# Side-chain substitutions in a minibinder against ribosomal protein uS10m

An exposed β-strand next to a partly hydrophobic helix sets a binder two chemical tasks: pairing with backbone groups among polar and charged side chains, and covering a nonpolar surface close by. The target here, small ribosomal subunit protein uS10m from Rhabditida, presented such a site.

Target sequence: MDKLYSKVNLEVRGHDKAVLRSYTTFLQTACHHLSIQCTPVEILGYIRWIQPLLRSKFVHKKYKLHYETRTYIRRMSIKNVTGSTMSTFLEYIERNIPEGVAMKVNSEEIVDLPPMIKNSMQKLIGN

Starting sequence of the 90-residue minibinder: SLRDLFERAFAVIAEDFRREGYTIYPAESADFSDPNRLRARYRGEDPNGNDIRFRASLRARSGGRSVSIEFNLYYREDGRNNRRTYRLER

Structure prediction before any mutation:
Amino acid sequence: MDKLYSKVNLEVRGHDKAVLRSYTTFLQTACHHLSIQCTPVEILGYIRWIQPLLRSKFVHKKYKLHYETRTYIRRMSIKNVTGSTMSTFLEYIERNIPEGVAMKVNSEEIVDLPPMIKNSMQKLIGN
Amino acid sequence: SLRDLFERAFAVIAEDFRREGYTIYPAESADFSDPNRLRARYRGEDPNGNDIRFRASLRARSGGRSVSIEFNLYYREDGRNNRRTYRLER
């Protein structure tokens, strides 16, 4: 039995803005070639991490440095995709994840409850 | 009661997952303190025997003439976060 996913959320994160842009363009192109309904890419900016460089609190405070690390975030979704199409698509895009890019996949599946539960519902909620 | 509905709905859901090769053990915990939203946590195993945790919530909304039941089951499998929503809309 093949599942139907109402929505699959793809969130990509990376330190190189240009690499991330290139990968999300790849994702959009892949969706179009496979006739998968997708949303536009949502650009969420970045998360900032600041780390002190000095390893000793005694040594040359005038050379104390902080490195800023930025993690850029982009998001897009695909919709109404079957389980088999989903597997093929994810296998393809996951094999093409650039170095330094991480991707989160969240899937959403909607299932109807069977009619016998409906009768129990009516009894409980009635009036 | 909404609690009875939760238990009946969960029985259907557990059978769906069992048919797919999963195992779901009895609830580890349940929080029924909110009368409009019941929650529970379960342990289980995927078809390969790997441990899985499930978080479940049931919401019922009444609009007088219609009722909407939404049972959400959240679980993580193969590095993916999944939500399966069992819905009855009338």

All structures and outcomes described here were computed, not measured. In the starting model, the binder's fifth strand paired with the target's strand, while its first helix and fourth strand met the target's C-terminal helix. Each variant made one substitution in the binder and was compared with the parent sequence, meaning the best design up to that point.

Variant 1. Val67Arg replaced a fourth-strand valine that rested against the target's Met121 and Ile125. Predicted affinity was essentially unchanged, and the parent sequence was kept. The arginine touched Ile125 and hydrogen-bonded to its backbone, but the binder's Arg87 lost its backbone bonds to target Val111 and Leu113, so gains and losses may have cancelled.

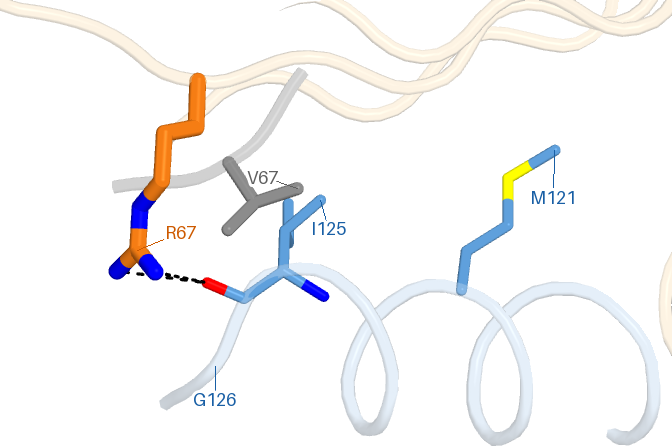
Val67Arg, with the old side chain in gray, the new one in orange, and target Met121, Ile125 and Gly126 in blue. The close-ups each come from a single predicted structure, whose polar contacts are dashed; the description keeps to bonds found in a majority of the models.

Variant 2. In the first helix, Val12Lys altered a residue packed against target Pro114 and Ile117. The substitution was predicted to be harmful. No reliable placement emerged for the lysine, but a charged group probably suited this nonpolar patch poorly.

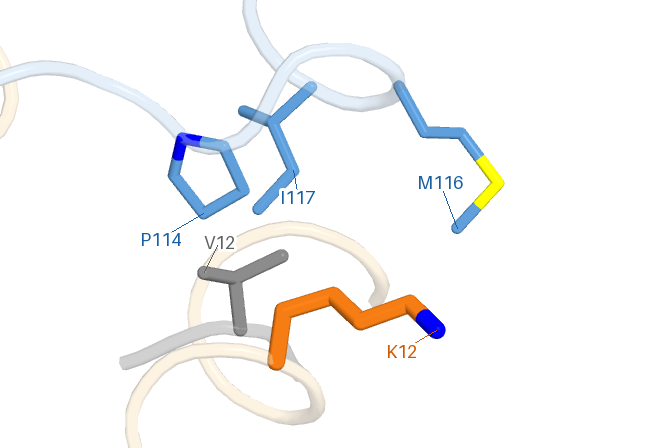
Val12Lys beside target Pro114, Met116 and Ile117.

Variant 3. Arg80Tyr removed a fifth-strand arginine that lay against target Leu90 and Val105 and formed a salt bridge with Glu94. Predicted affinity decreased. The new contacts were uncertain, although tyrosine's inability to replace the charge pair was a plausible cause.

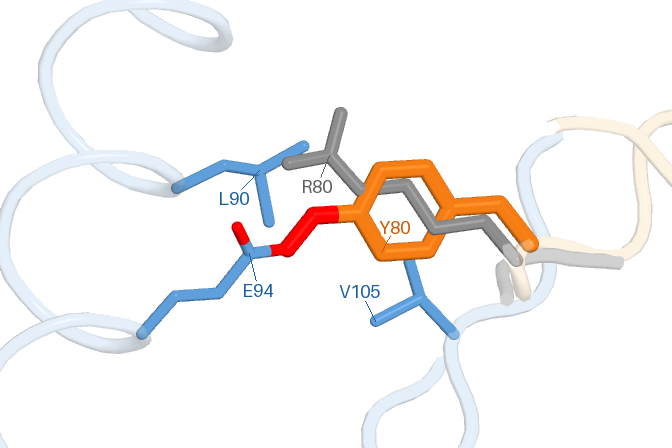
Arg80Tyr with target Leu90, Glu94 and Val105.

Variant 4. Further along that strand, Arg83Tyr changed a residue whose backbone paired with target Ser107 and Glu109, and whose side chain lay along Glu108 in a salt bridge. The change was predicted to be harmful. The model gave no dependable geometry, so loss of the salt bridge was only a likely explanation.

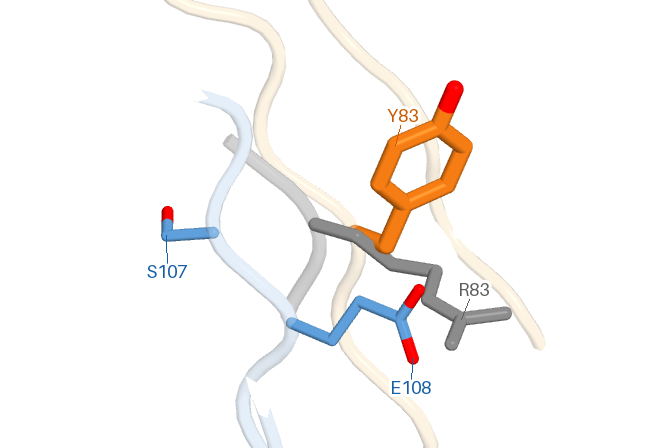
Arg83Tyr near target Ser107 and Glu108.

Variant 5. Ser1Tyr enlarged the binder's first residue, which only grazed target Leu124. Predicted affinity fell. The tyrosine could not be placed with confidence, and the serine's marginal contact did not explain the result.

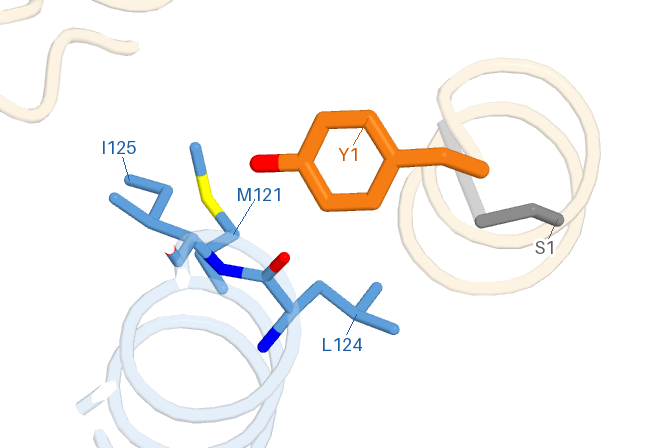
Ser1Tyr with target Met121, Leu124 and Ile125.

Variant 6. Arg83Ser put a small polar residue in place of the arginine paired with target Glu108. This lowered predicted affinity and left the bound arrangement unclear. Since serine and tyrosine both fared poorly, the missing arginine seemed a better explanation than crowding by a ring.

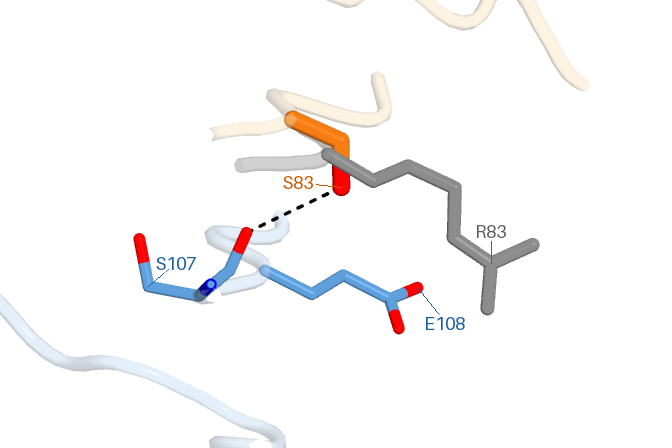
Arg83Ser beside target Ser107 and Glu108.

Variant 7. Asn82His exchanged a fifth-strand asparagine that hydrogen-bonded to target Ser107. The substitution was predicted to be harmless, but it was not carried forward. Histidine kept the bond, probably because its ring nitrogens can stand in for an amide. Elsewhere, some packing on the target helix was gained, while the losses included a salt bridge from binder Glu20 to target Lys3.

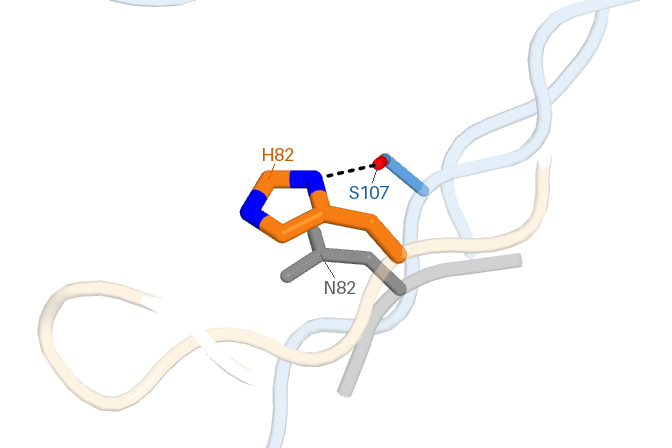
Asn82His next to target Ser107.

Variant 8. Arg84Asn replaced a fifth-strand arginine that touched target Val111 and formed a salt bridge with Glu109, while lying near the like charge of Lys3. Predicted affinity decreased. No trustworthy pose resulted, but losing the attraction to Glu109 may have cost more than was gained by easing repulsion from Lys3.

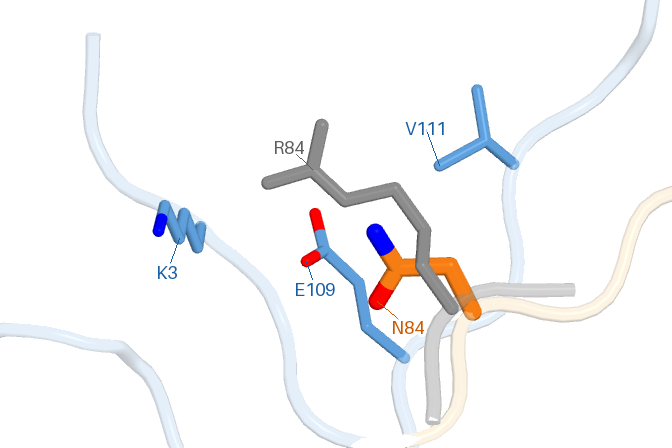
Arg84Asn laid onto the earlier design's pose, with target Lys3, Glu109 and Val111.

Variant 9. Arg83Asn introduced a neutral amide where arginine had met target Glu108. It was predicted to be harmful, and its contacts were unresolved. Three neutral replacements of different sizes had now lost ground, suggesting that this position needed positive charge, long reach or both.

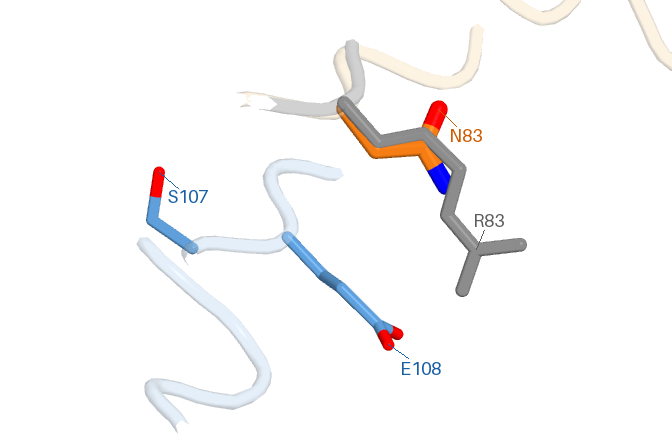
Arg83Asn with target Ser107 and Glu108.

Variant 10. Asn82Ser shortened the side chain that hydrogen-bonded to target Ser107. A decrease in predicted affinity followed. The geometry was uncertain, but serine may have been too short to make the bond that asparagine and histidine both managed.

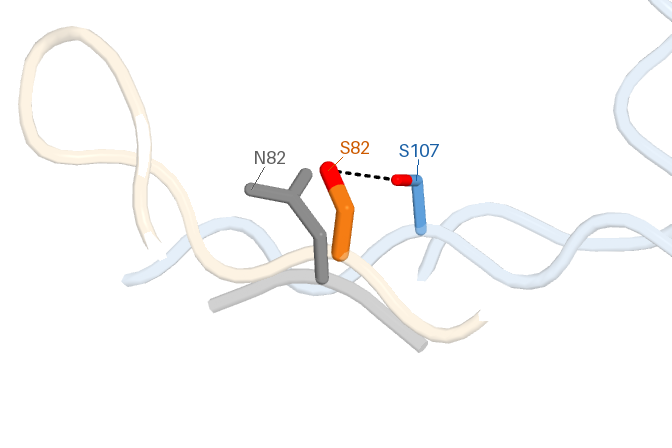
Asn82Ser beside target Ser107.

Variant 11. Asn81Val altered a fifth-strand residue that paired with the backbone of target Val105 and Ser107, and also touched and hydrogen-bonded to Asn106. The substitution was predicted to be harmful, with no well-defined pose. Valine generally favors strands, but its side chain cannot form hydrogen bonds, which probably mattered more here.

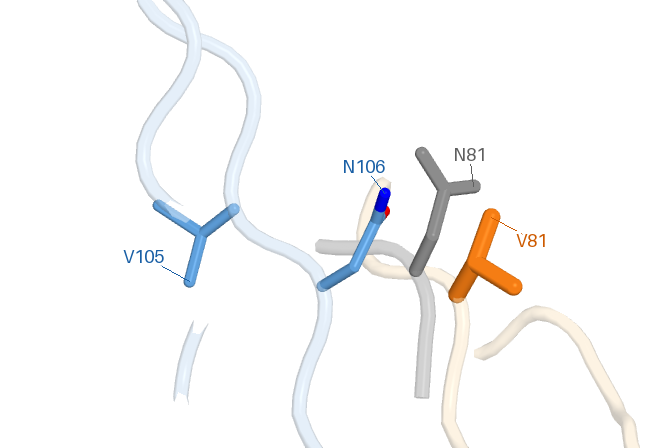
Asn81Val near target Val105 and Asn106.

Variant 12. Thr85Ile changed a fifth-strand threonine that leaned on target Ile110 and made backbone bonds to Glu109 and Val111. Predicted affinity increased greatly, and this variant became the parent sequence. Isoleucine kept the same partners. It is β-branched like threonine but lacks the hydroxyl, so it probably preserved the strand while giving Ile110 a better nonpolar neighbor. Elsewhere, binder Ala9 and Ile13 gained contact with target Ile117, and binder Ile69 with target Leu124. The binder's Arg87 lost its backbone bonds, however, and its Val67 parted from target Met121.

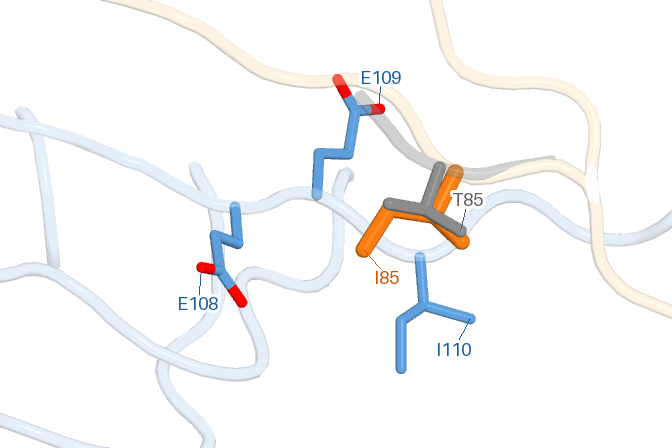
Thr85Ile with target Glu108, Glu109 and Ile110.

Variant 13. Arg84Lys swapped one positive residue for another where arginine touched target Val111 and bridged to Glu109, near Lys3. Predicted affinity decreased sharply. Lysine still touched Glu109 and Val111 but made no salt bridge, and binder Ile13 and Ile69 traded some contacts on the target helix for Leu113. Both the missing charge pair and the shifted packing may have contributed.

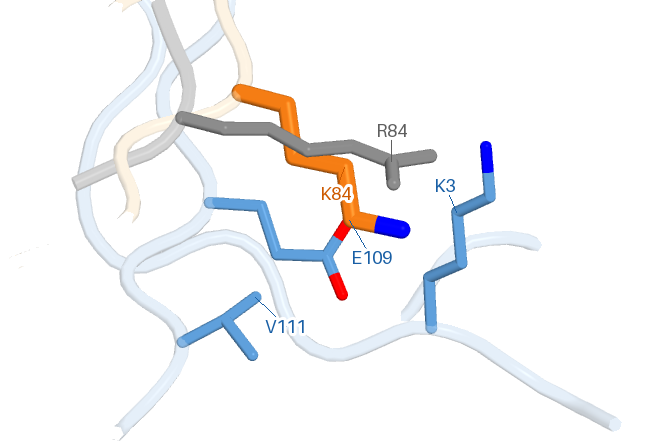
Arg84Lys among target Lys3, Glu109 and Val111.

Variant 14. Ala9Met lengthened a first-helix residue in contact with target Ile117. The change was predicted to be harmful. Methionine still reached Ile117, but binder Leu5, Ile13 and Tyr86 lost contact with target Ser120, Ile117 and Pro114, respectively. The larger side chain may have wedged the surfaces apart.

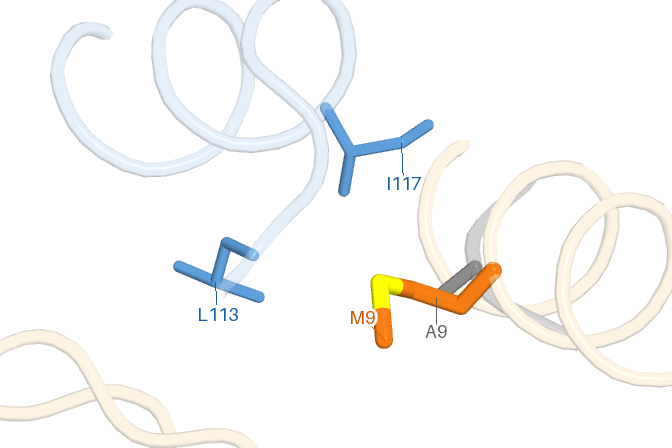
Ala9Met beside target Leu113 and Ile117.

Variant 15. Leu2Ala trimmed a first-helix leucine that only brushed target Leu124. Predicted affinity went down. Alanine made no consistent target contact, binder Ala9 and Ile13 came away from target Ile117, and binder Ile69 left target Leu124. The leucine may therefore have helped indirectly, by positioning other binder residues.

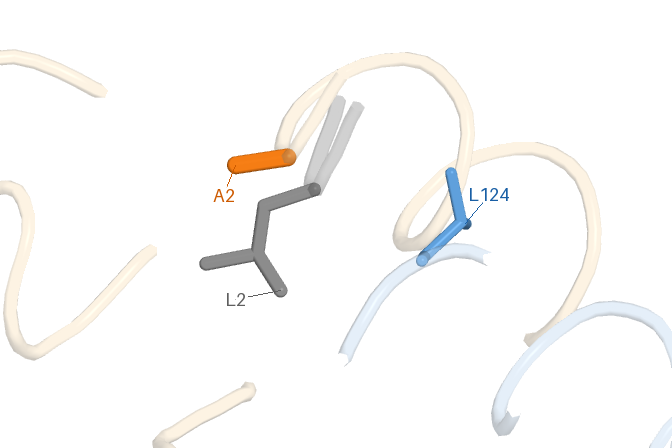
Leu2Ala with target Leu124.

Variant 16. Asn81Gln added a methylene group to the side chain that hydrogen-bonded to target Asn106. This was predicted to be harmful. Glutamine retained the backbone pairing and still touched Asn106, but the hydrogen bond to it disappeared. Together with the valine result, this suggested a need for an amide at just the reach of asparagine.

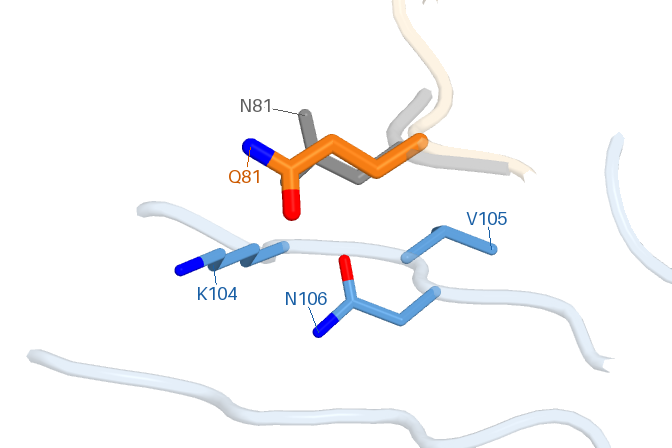
Asn81Gln near target Lys104, Val105 and Asn106.

Variant 17. Val67Arg was made in the parent sequence carrying Ile85, where the valine touched only target Ile125. Predicted affinity increased, and the substitution was carried forward. Arginine lay against Ile125 and hydrogen-bonded to its backbone, although binder Leu88 lost contact with that residue. The Met121 contact and Arg87 bonds given up in variant 1 were already absent, so the new bond may have come at less cost.

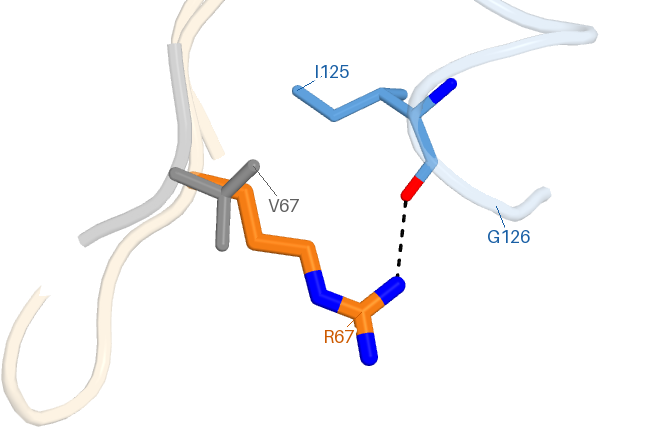
Val67Arg beside target Ile125 and Gly126.

Variant 18. Arg90Gln replaced the binder's last residue, which touched target Ile125 and Asn127 and hydrogen-bonded to the backbone of Gly126 and Asn127. Predicted affinity stayed about level, and the parent sequence was retained. Glutamine kept only the Ile125 contact, suggesting that bonds between these probably mobile chain ends contributed little.

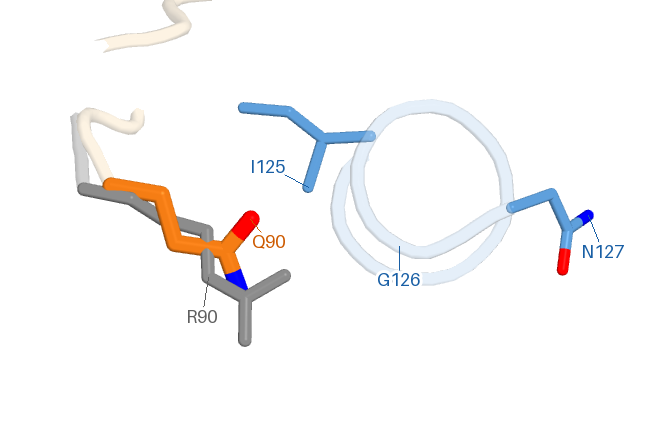
Arg90Gln with target Ile125, Gly126 and Asn127.

Variant 19. Arg84Lys was made in the parent sequence carrying Ile85 and Arg67, where Arg84 still met target Glu109 and Val111, close to Lys3. Predicted affinity increased, making this the new parent sequence. Unlike in variant 13, lysine held the salt bridge to Glu109, while still touching Val111 and lying near Lys3. That difference may account for avoiding the earlier loss, but the contacts did not explain why lysine surpassed arginine.

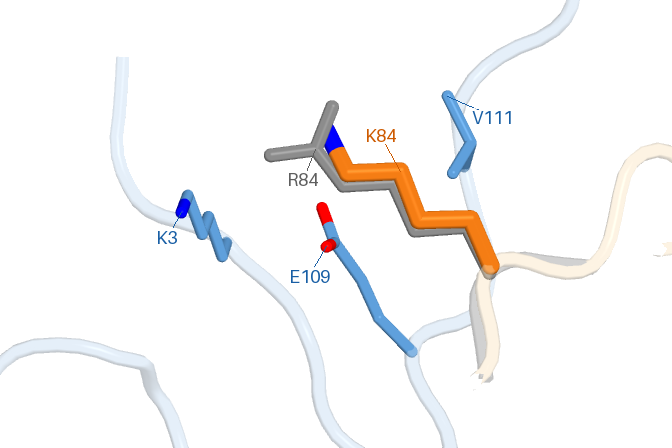
Arg84Lys with target Lys3, Glu109 and Val111.

The best design overall was variant 19, which combined Thr85Ile, Val67Arg and Arg84Lys. Its predicted affinity was far higher than that of the starting design, and its interface was modelled with confidence.

Final sequence: SLRDLFERAFAVIAEDFRREGYTIYPAESADFSDPNRLRARYRGEDPNGNDIRFRASLRARSGGRSRSIEFNLYYREDGRNNRKIYRLER

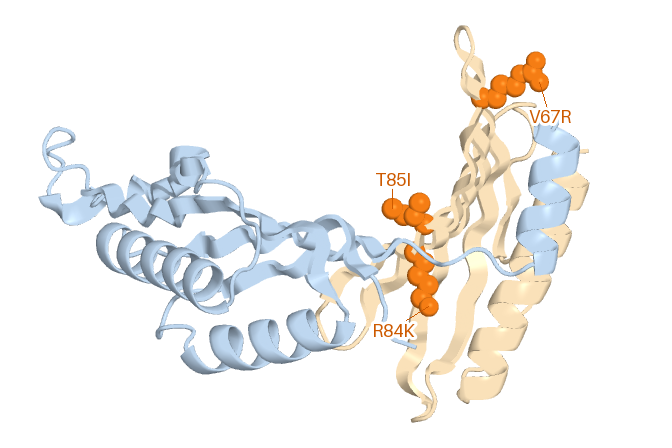
The whole final complex, with the target in pale blue, the binder in pale orange, and side chains that differ from the start as orange spheres.

Taken together, the predictions favored a binder whose fifth strand paired with the target backbone from Val105 to Val111, with each side chain matched to its neighbor. The largest gain came from a nonpolar, β-branched residue at binder position 85, against target Ile110. Arginines were preferred at binder positions 80 and 83, facing target Glu94 and Glu108, and asparagine at 81, facing target Asn106. Position 82 accepted asparagine or histidine as a partner for target Ser107. Position 84 did best with a positive side chain that kept the salt bridge to target Glu109, and the choice of lysine or arginine depended on the rest of the sequence.

Against the target helix, the predictions favored a nonpolar surface built from binder Leu5, Ala9, Val12, Ile13, Ile69 and Leu88. Once Ile85 was present, they also favored arginine at position 67, reaching the backbone of target Ile125. They argued against neutral replacements at binder positions 80, 83 and 84, lysine at 12, extra bulk at 1 or 9, shortening at 2 or 82, and even a modest lengthening at 81.